The target was the Crinkler effector protein N-terminal domain-containing protein of Rickenella mellea.

Target sequence: MATPVGLIAHLPGEEEPFYVEVDLSALISGLKSKVQEARKHTALNGVHPDDLNLWKLEPPMRTVDLCARLSEMDISEFGVEMPSEDPVLNWFPTQPTSCVHFVVELGHFM

Starting antibody Fv, numbered sequentially along each chain: VH: QVQLVQSGSEVKKPGASVTVSCKASGYKLAFSYAHWVRQAPGQGLEWIGWIKTLTSKANYGQKFEDRVSMTRETSISTAYMELRSLRSDDTAVYYCLTFGYQDAGIESYWGQGTLVTVSS VL: DIQMTQSPSTLSASVGDRVTITCRASQTIKDSLAWYQQKPGKAPNILIYKVDFQANGVPARFSGGGSGTEFTLTISGLQPDDFATYYCQQSYSSAQTFGQGTKVEIK

Structure prediction before any mutation:
Amino acid sequence: MATPVGLIAHLPGEEEPFYVEVDLSALISGLKSKVQEARKHTALNGVHPDDLNLWKLEPPMRTVDLCARLSEMDISEFGVEMPSEDPVLNWFPTQPTSCVHFVVELGHFM
Amino acid sequence: QVQLVQSGSEVKKPGASVTVSCKASGYKLAFSYAHWVRQAPGQGLEWIGWIKTLTSKANYGQKFEDRVSMTRETSISTAYMELRSLRSDDTAVYYCLTFGYQDAGIESYWGQGTLVTVSS
Amino acid sequence: DIQMTQSPSTLSASVGDRVTITCRASQTIKDSLAWYQQKPGKAPNILIYKVDFQANGVPARFSGGGSGTEFTLTISGLQPDDFATYYCQQSYSSAQTFGQGTKVEIK
Repeated sequence: MATPVGLIAHLPGEEEPFYVEVDLSALISGLKSKVQEARKHTALNGVHPDDLNLWKLEPPMRTVDLCARLSEMDISEFGVEMPSEDPVLNWFPTQPTSCVHFVVELGHFM
Repeated sequence: QVQLVQSGSEVKKPGASVTVSCKASGYKLAFSYAHWVRQAPGQGLEWIGWIKTLTSKANYGQKFEDRVSMTRETSISTAYMELRSLRSDDTAVYYCLTFGYQDAGIESYWGQGTLVTVSS
Repeated sequence: DIQMTQSPSTLSASVGDRVTITCRASQTIKDSLAWYQQKPGKAPNILIYKVDFQANGVPARFSGGGSGTEFTLTISGLQPDDFATYYCQQSYSSAQTFGQGTKVEIK
């Protein structure tokens, strides 16, 4: 049986994070699809999942702390980009805490 | 809100090199790609390439591949474009730009442009 | 490189007109087509992406269409603020390219 994990994502420029579910057996590319679907009618309208880069936060943090850090620091100082071909399980082996877990970056898009 | 500020105008002789800088504020370039586009006087837009600012991975237009280098300095949120072996037809306004998502879709953020004049 | 050809090069129109600009690709670019607007003395700004999605803040009178190799930008009810130069752009190949531009003028 598929084992879902619930993750909290942040789109820079927005005030509120959002929740997505993905199977632990899925790849990060599948997580990108869940992210796009969750925001397809607003910020990610017309954006393909493959145009997204996902950054795992290390450690997870509350939205207010994340927004402060994003305005002052490069995300590479407190996050790691997750390759599309990796399994979700490699990055989130257990259900994480209720903080923000990853940040969504728009890739080269154009 | 993202603002991109570019370095000032340059006057160069043929055969020289130029480096244009692009500094981001409000939205760190470290989260996105920096693209470079130029526009010769009275002419259209020409794409030069992009760099992923956190990894230095870059992709250049074939016309520029042998003459352009794109780099970044993440500690000051700045991207750079160097164009070498300048010719008079490289005279143009050079723009940096990035994209971001907003409540109602994608938005583009452009620098103010940098005029590079190449004259013999 | 994929060549992008716009027509017409210049278009004269009046406030309230419906105008259509065409962009043709030298080979299929699927849906990787954007439109940009540039006013004199200013940097361009994205207008439409992925053929028919309006960029943030773009008025409803701007619409995109087409597929494969032939694409259109339509302005329904031209306004004074819309007199500008418009560029299409493909991002399908690694060597991205712009069309040569279409200037929309008051007449």

All structures and outcomes described here were computed, and none was measured in an assay.

## Round 1: VH 31 and VL 50

The pairing of VH F31G with VL K50I was of interest because it was predicted to impair binding severely. In CDR-L2, K50 had formed a salt bridge with target D51 and rested against H48, whereas F31 in CDR-H1 had no consistent partner. The variant could not be placed reliably on the target. Isoleucine cannot pair with a carboxylate, a plausible cause, although glycine may also have loosened CDR-H1.

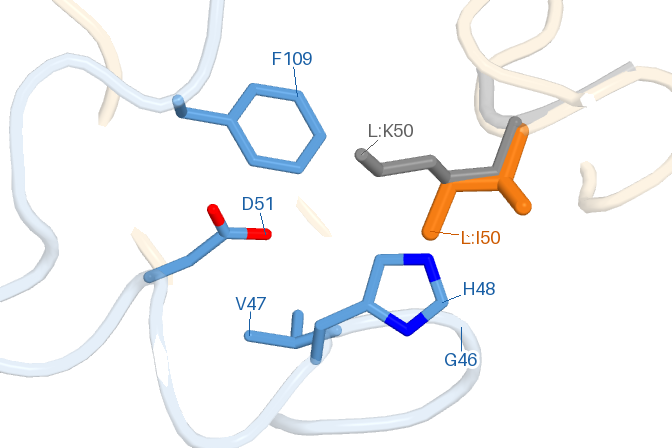
VL K50I near target H48 and D51, with the old side chain gray, the new one orange and target residues blue. The close-ups each come from a single predicted structure, whose polar contacts are dashed; a bond that most other predictions lack is treated as absent in the text.

## Round 2: VH 97 and VL 96

As far as predicted binding went, VH L97F with VL Q96K was detrimental. Both CDR3 residues had met the target's terminal M110, L97 by packing and Q96 through a hydrogen bond to its backbone. No dependable model of the complex emerged, so crowding or added charge around the methionine remained only possible explanations.

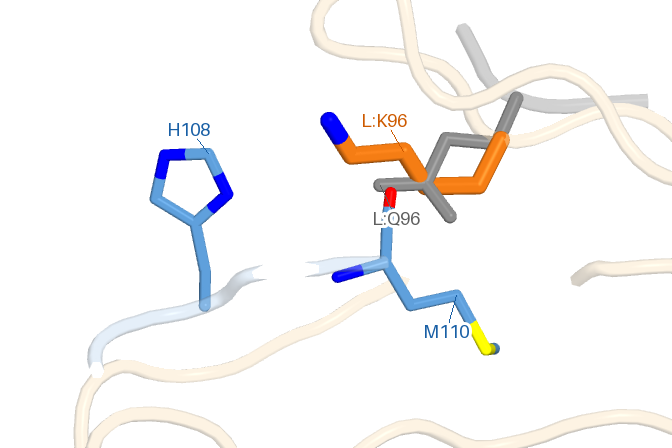
VL Q96K beside target H108 and M110.

## Round 3: VH 52 and VL 91

The variant with VH K52R and VL S91A showed improved predicted binding and became the working design. In CDR-H2, K52 had only grazed target N53 and E105, but arginine formed salt bridges with the strand residues E81 and E105. In CDR-L3, A91 gave up serine's hydrogen bond and packing with M110, merely brushing H108. The broad guanidinium group, able to span neighbouring acids, seemed the likelier source of the gain.

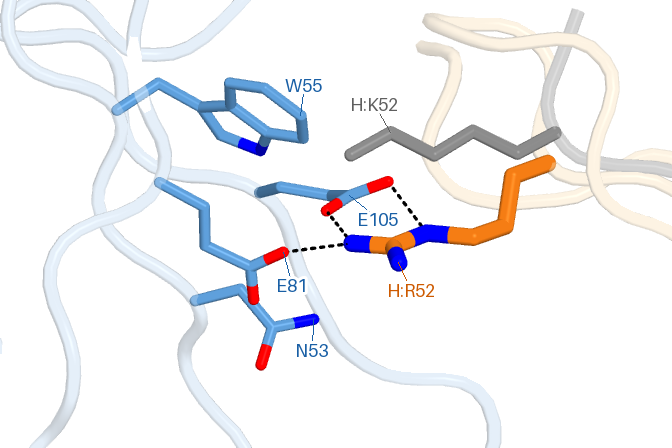
VH K52R with target N53, W55, E81 and E105.

## Round 4: VH 32 and VL 49

Carrying VH S32E and VL Y49E, the binder was predicted to interact far more weakly than the working design. S32 in CDR-H1 had hydrogen-bonded to the backbone of target L106, and framework Y49 to that of N45 while lying against G46. The variant had no trustworthy bound structure. Glutamate is a poor substitute for a hydroxyl donor, and its charge may have been costly to bury at either site.

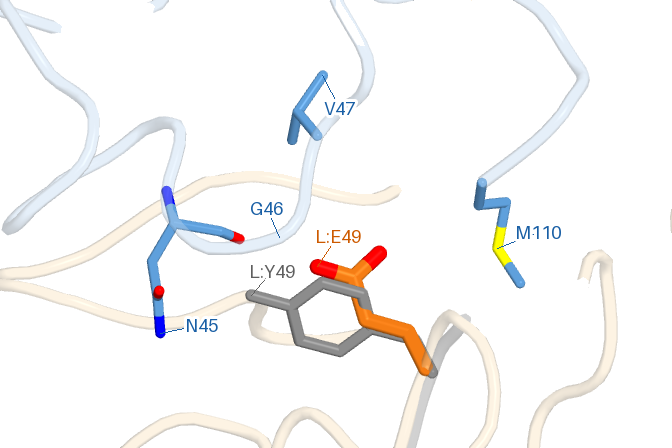
VL Y49E near target N45, G46 and V47.

## Round 5: VH 103 and VL 96

VH D103W with VL Q96N was of interest because it left predicted binding essentially unmoved. At CDR-H3 position 103, glancing contact with target H41 and T42 gave way to equally faint contact with N45. N96 lost glutamine's hydrogen bond to the target H108 backbone. Unless the effects cancelled, neither original side chain was critical, and the working design was retained.

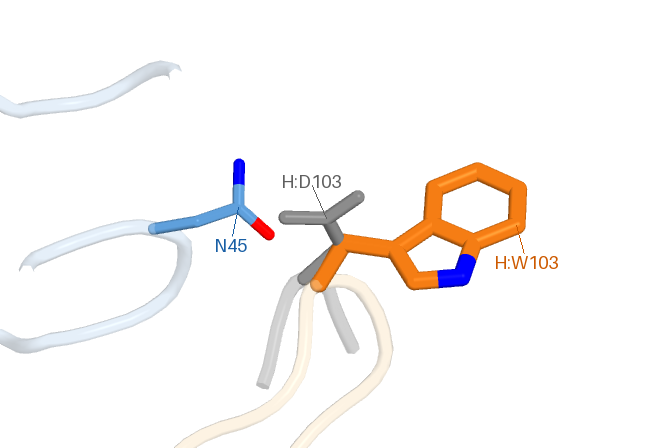
VH D103W beside target N45.

## Round 6: VH 52 and VL 91

For predicted binding, VH R52L with VL A91S was strongly detrimental, and the complex could not be modelled with confidence. Serine restored the starting residue at a position that only skimmed target H108. Suspicion therefore fell on leucine, which lacked the charge and reach for arginine's salt bridges to target E81 and E105.

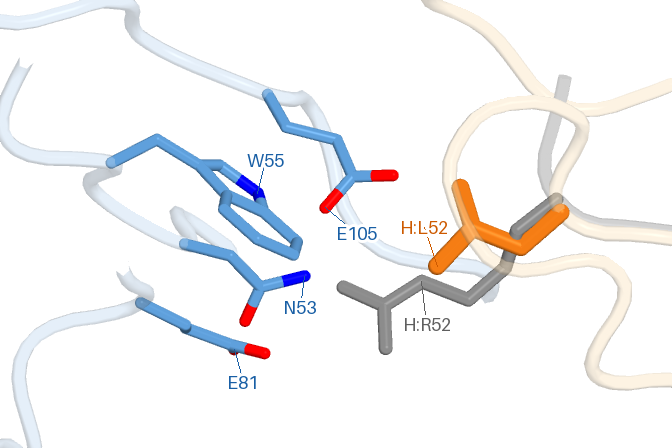
VH R52L facing target E81 and E105.

## Round 7: VH 31 and VH 54

The variant with VH F31L and VH L54A was greatly improved in predicted binding and became the working design. F31 had scarcely reached target P12, whereas L31 settled among P12, W55, L70, I75, V103 and E105, a largely hydrophobic patch. In CDR-H2, L54 had packed against target I75 and E105, with a main-chain hydrogen bond to I75; alanine lay against W55 instead.

Further contacts appeared between VH A30 and target L70, VH T74 and target D74, and VH I106 and target V47. The smaller side chains may together have let the loops seat more closely.

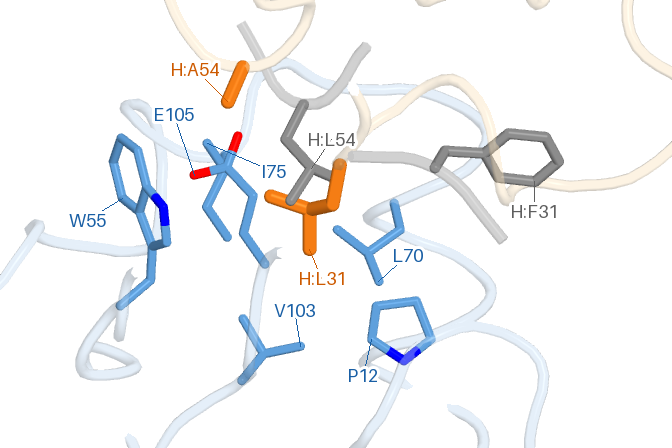
VH F31L and L54A among target P12, W55, L70, I75 and V103.

## Round 8: VH 103 and VH 104

With VH D103P and VH A104N, the binder was predicted to interact more strongly than the working design, which it replaced. Both CDR-H3 positions remained peripheral, 103 near target T42 and A43 and 104 near T42 and N45, while VH A30 lost its packing on target L70. The contacts did not explain the gain, although proline may have steadied the loop.

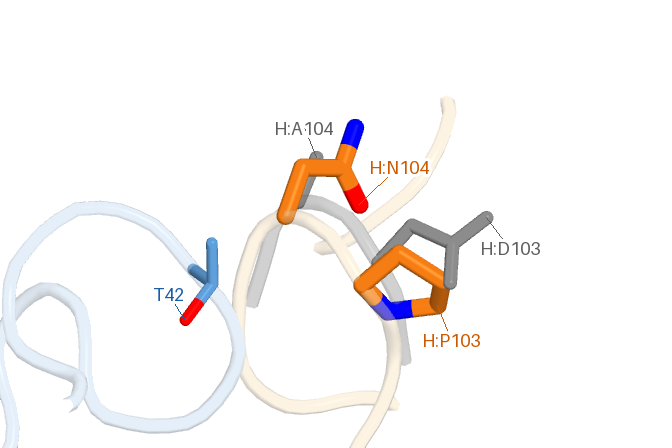
VH D103P and A104N near target T42.

## Round 9: VH 54 and VH 103

VH A54I with VH P103F merited attention because it sharply impaired predicted binding. Isoleucine kept alanine's contact with target W55 and added I75, while F103, like proline, hardly engaged T42 and A43. More contact was thus no guarantee of benefit. Renewed bulk at 54 may have hindered close seating, or the loss of proline may have relaxed CDR-H3.

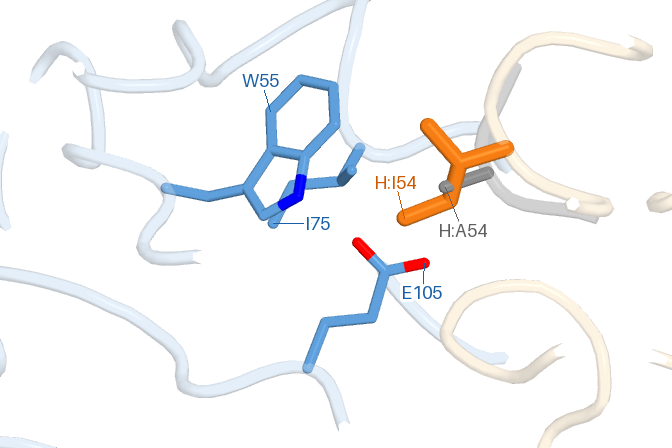
VH A54I with target W55, I75 and E105.

## Round 10: VH 101 and VL 91

In terms of predicted binding, VH Y101D with VL A91F was highly detrimental. Y101 in CDR-H3 had nestled among target L11, P12, A43, L44 and L106 and hydrogen-bonded to the backbone of V104 and L106. A91 by then packed against target M110. No reliable complex was obtained. Aspartate would put a short, charged group in a hydrophobic pocket, and phenylalanine could have crowded the methionine.

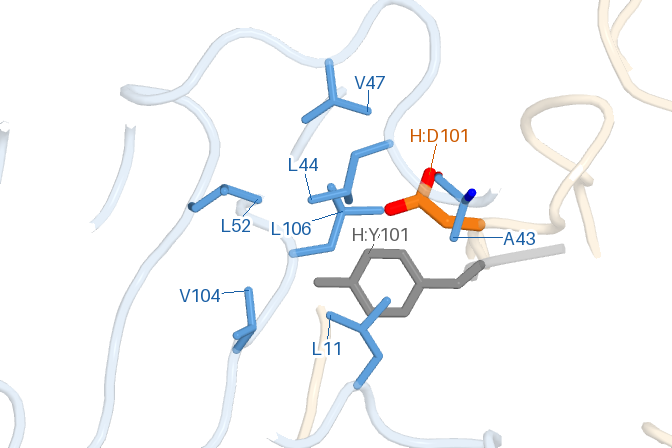
VH Y101D among target L11, A43, L44, V104 and L106.

## Round 11: VH 52 and VH 101

The variant with VH R52H and VH Y101R was severely impaired in predicted binding, again without a credible bound structure. Short and mostly neutral, histidine was unlikely to preserve the salt bridges to target E81 and E105. Arginine at 101 brought charge to the nonpolar site that tyrosine had filled. Either replacement could have accounted for the loss.

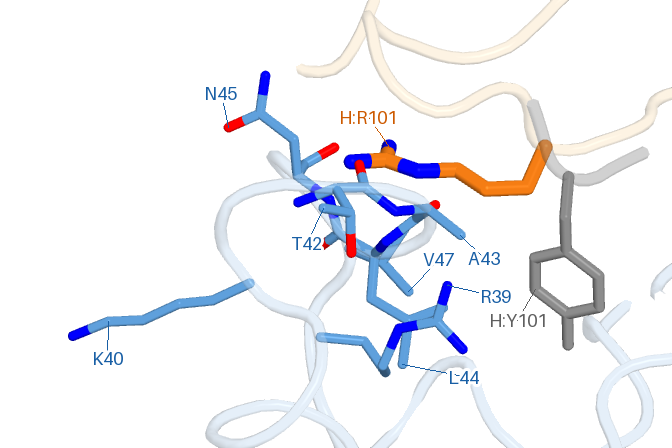
VH Y101R near target T42, A43, L44 and V47.

## Round 12: VH 30 and VH 103

Carrying VH A30W and VH P103Y, the binder formed a weaker predicted interaction than the working design. In CDR-H1, alanine had brushed target M73, and tryptophan only skirted P12 and L70. Y103 stayed as marginal as proline, near target H41 to A43. Neither ring found a pocket, and VH K28 lost its packing against target L70, perhaps displaced by the nearby tryptophan.

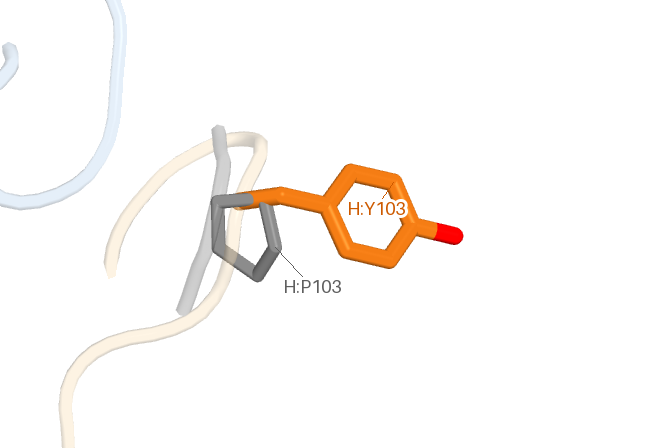
VH P103Y, with no target residue close enough to be drawn.

## Round 13: VH 33 and VH 106

VH Y33H with VH I106Q was of interest because it greatly impaired predicted binding. Y33 in CDR-H1 had hydrogen-bonded to target N53 and lain across G107 and H108, while I106 in CDR-H3 had packed with target V47, L106 and F109. The variant's position on the target was unresolved. Histidine may have fallen short of N53, and polar glutamine probably suited the hydrophobic cluster poorly.

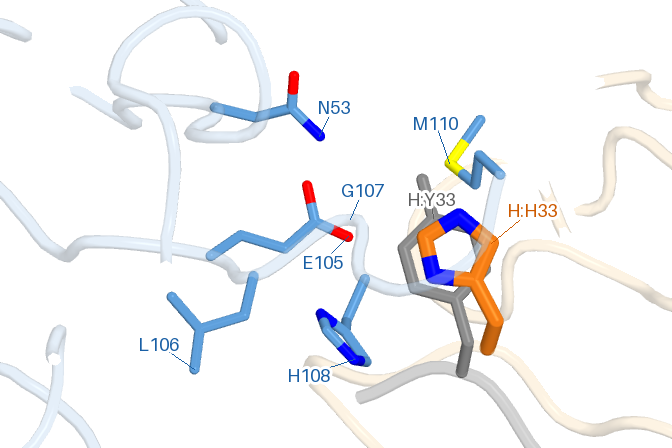
VH Y33H with target N53, G107 and H108.

## Round 14: VH 103 and VH 106

As far as predicted binding went, VH P103D with VH I106T was detrimental. The restored aspartate stayed at the fringe of target T42 and A43. Threonine abandoned target V47, L106 and F109 for M110, and VH Y101 lost its hydrogen bond to the target V104 backbone. A smaller, more polar residue at 106, the removal of proline, or both may have unsettled CDR-H3.

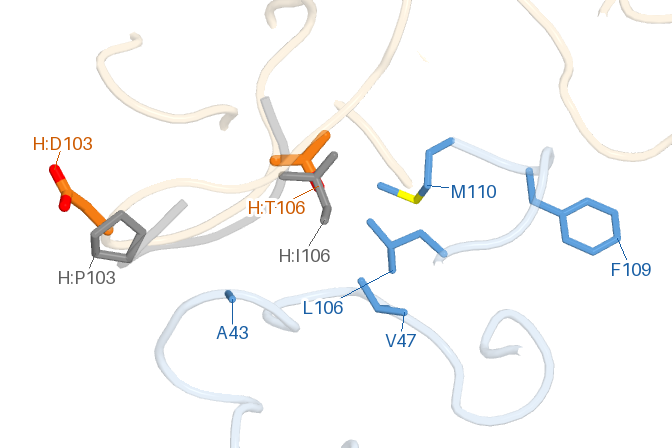
VH I106T and P103D with target A43, V47, L106, F109 and M110.

## Round 15: VH 52 and VL 89

The variant with VH R52Y and VL Q89N was much impaired in predicted binding and could not be confidently positioned. Tyrosine offered no positive charge to target E81 and E105, consistent with the leucine and histidine variants. Shortening Q89 in CDR-L3 may also have withdrawn its support from target M110.

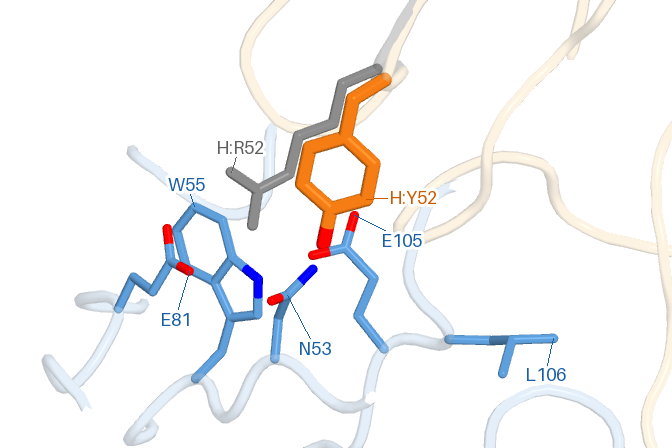
VH R52Y near target W55, E81 and E105.

## Round 16: VH 35 and VL 50

With VH H35W and VL K50H, the binder's modelled interaction was weaker than that of the working design. In CDR-H1, H35 had hydrogen-bonded to the target H108 backbone and packed against M110; tryptophan touched both but lacked the bond. VL H50 exchanged the salt bridge to target D51 for a hydrogen bond to the G46 backbone and packing with H48 and F109. These new contacts apparently did not compensate.

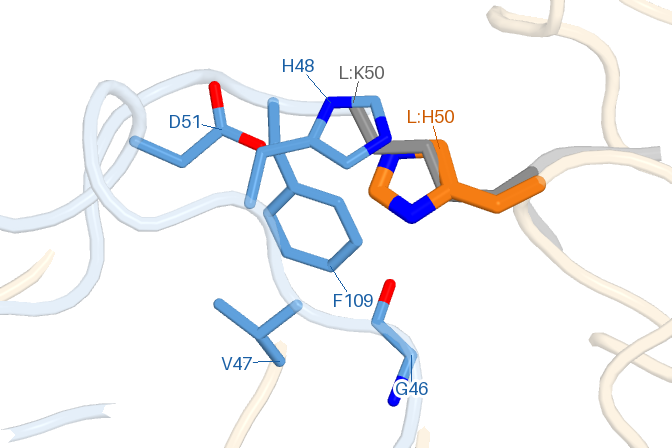
VL K50H with target G46, H48, D51 and F109.

## Round 17: VH 31 and VL 50

VH L31F with VL K50R merited attention because it impaired predicted binding. Phenylalanine kept leucine's target partners, P12, L70, I75 and V103, and added W55, V104 and E105. However, VH A54 parted from target W55, and VH Y101 lost both its packing with P12 and its hydrogen bond to V104, suggesting that the ring displaced its neighbours. Although still positive, VL R50 left target D51 to hydrogen-bond with the G46 backbone and lie against H48.

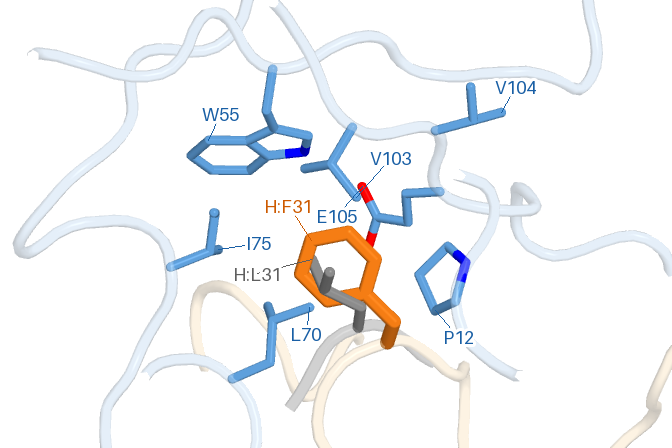
VH L31F among target P12, W55, L70, I75 and V103.

## Synthesis

The best design was that of round 8, carrying VH F31L, K52R, L54A, D103P and A104N together with VL S91A. Its interface was modelled with confidence, and its predicted binding far exceeded that of the starting design.

Final sequence: VH: QVQLVQSGSEVKKPGASVTVSCKASGYKLALSYAHWVRQAPGQGLEWIGWIRTATSKANYGQKFEDRVSMTRETSISTAYMELRSLRSDDTAVYYCLTFGYQPNGIESYWGQGTLVTVSS VL: DIQMTQSPSTLSASVGDRVTITCRASQTIKDSLAWYQQKPGKAPNILIYKVDFQANGVPARFSGGGSGTEFTLTISGLQPDDFATYYCQQAYSSAQTFGQGTKVEIK

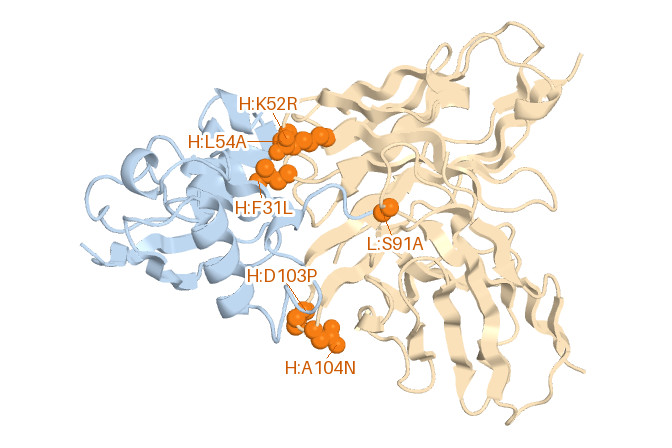
The final complex, with the target pale blue, the binder pale orange and side chains differing from the start as orange spheres.

Because replacements were made in pairs, preferences at individual positions remained inferences. On the target's hydrophobic surfaces, the predictions favored leucine at VH 31 against P12, L70, I75 and V103, with a small alanine at VH 54 beside W55. They also favored tyrosine at VH 101, which combined packing with backbone hydrogen bonds, and isoleucine at VH 106 against V47, L106 and F109.

The target's acids were best met by arginine at VH 52 for E81 and E105 and by lysine at VL 50 for D51. Its tail, G107 to M110, was held by VH Y33, H35, W50 and F99 and by VL Q89, A91 and Q96, while VL Y49 and F53 covered the target's N45–G46 loop. Proline and asparagine at VH 103 and 104 were favored together despite little direct contact.

The predictions argued against removing either positive partner of the acids, placing charge at VH 101 or polarity at VH 106, and adding bulk around M110 or at VH 30, 31 and 54. Overall, they favored closely fitting side chains that preserved their neighbours' interactions over larger ones that simply touched more of the target.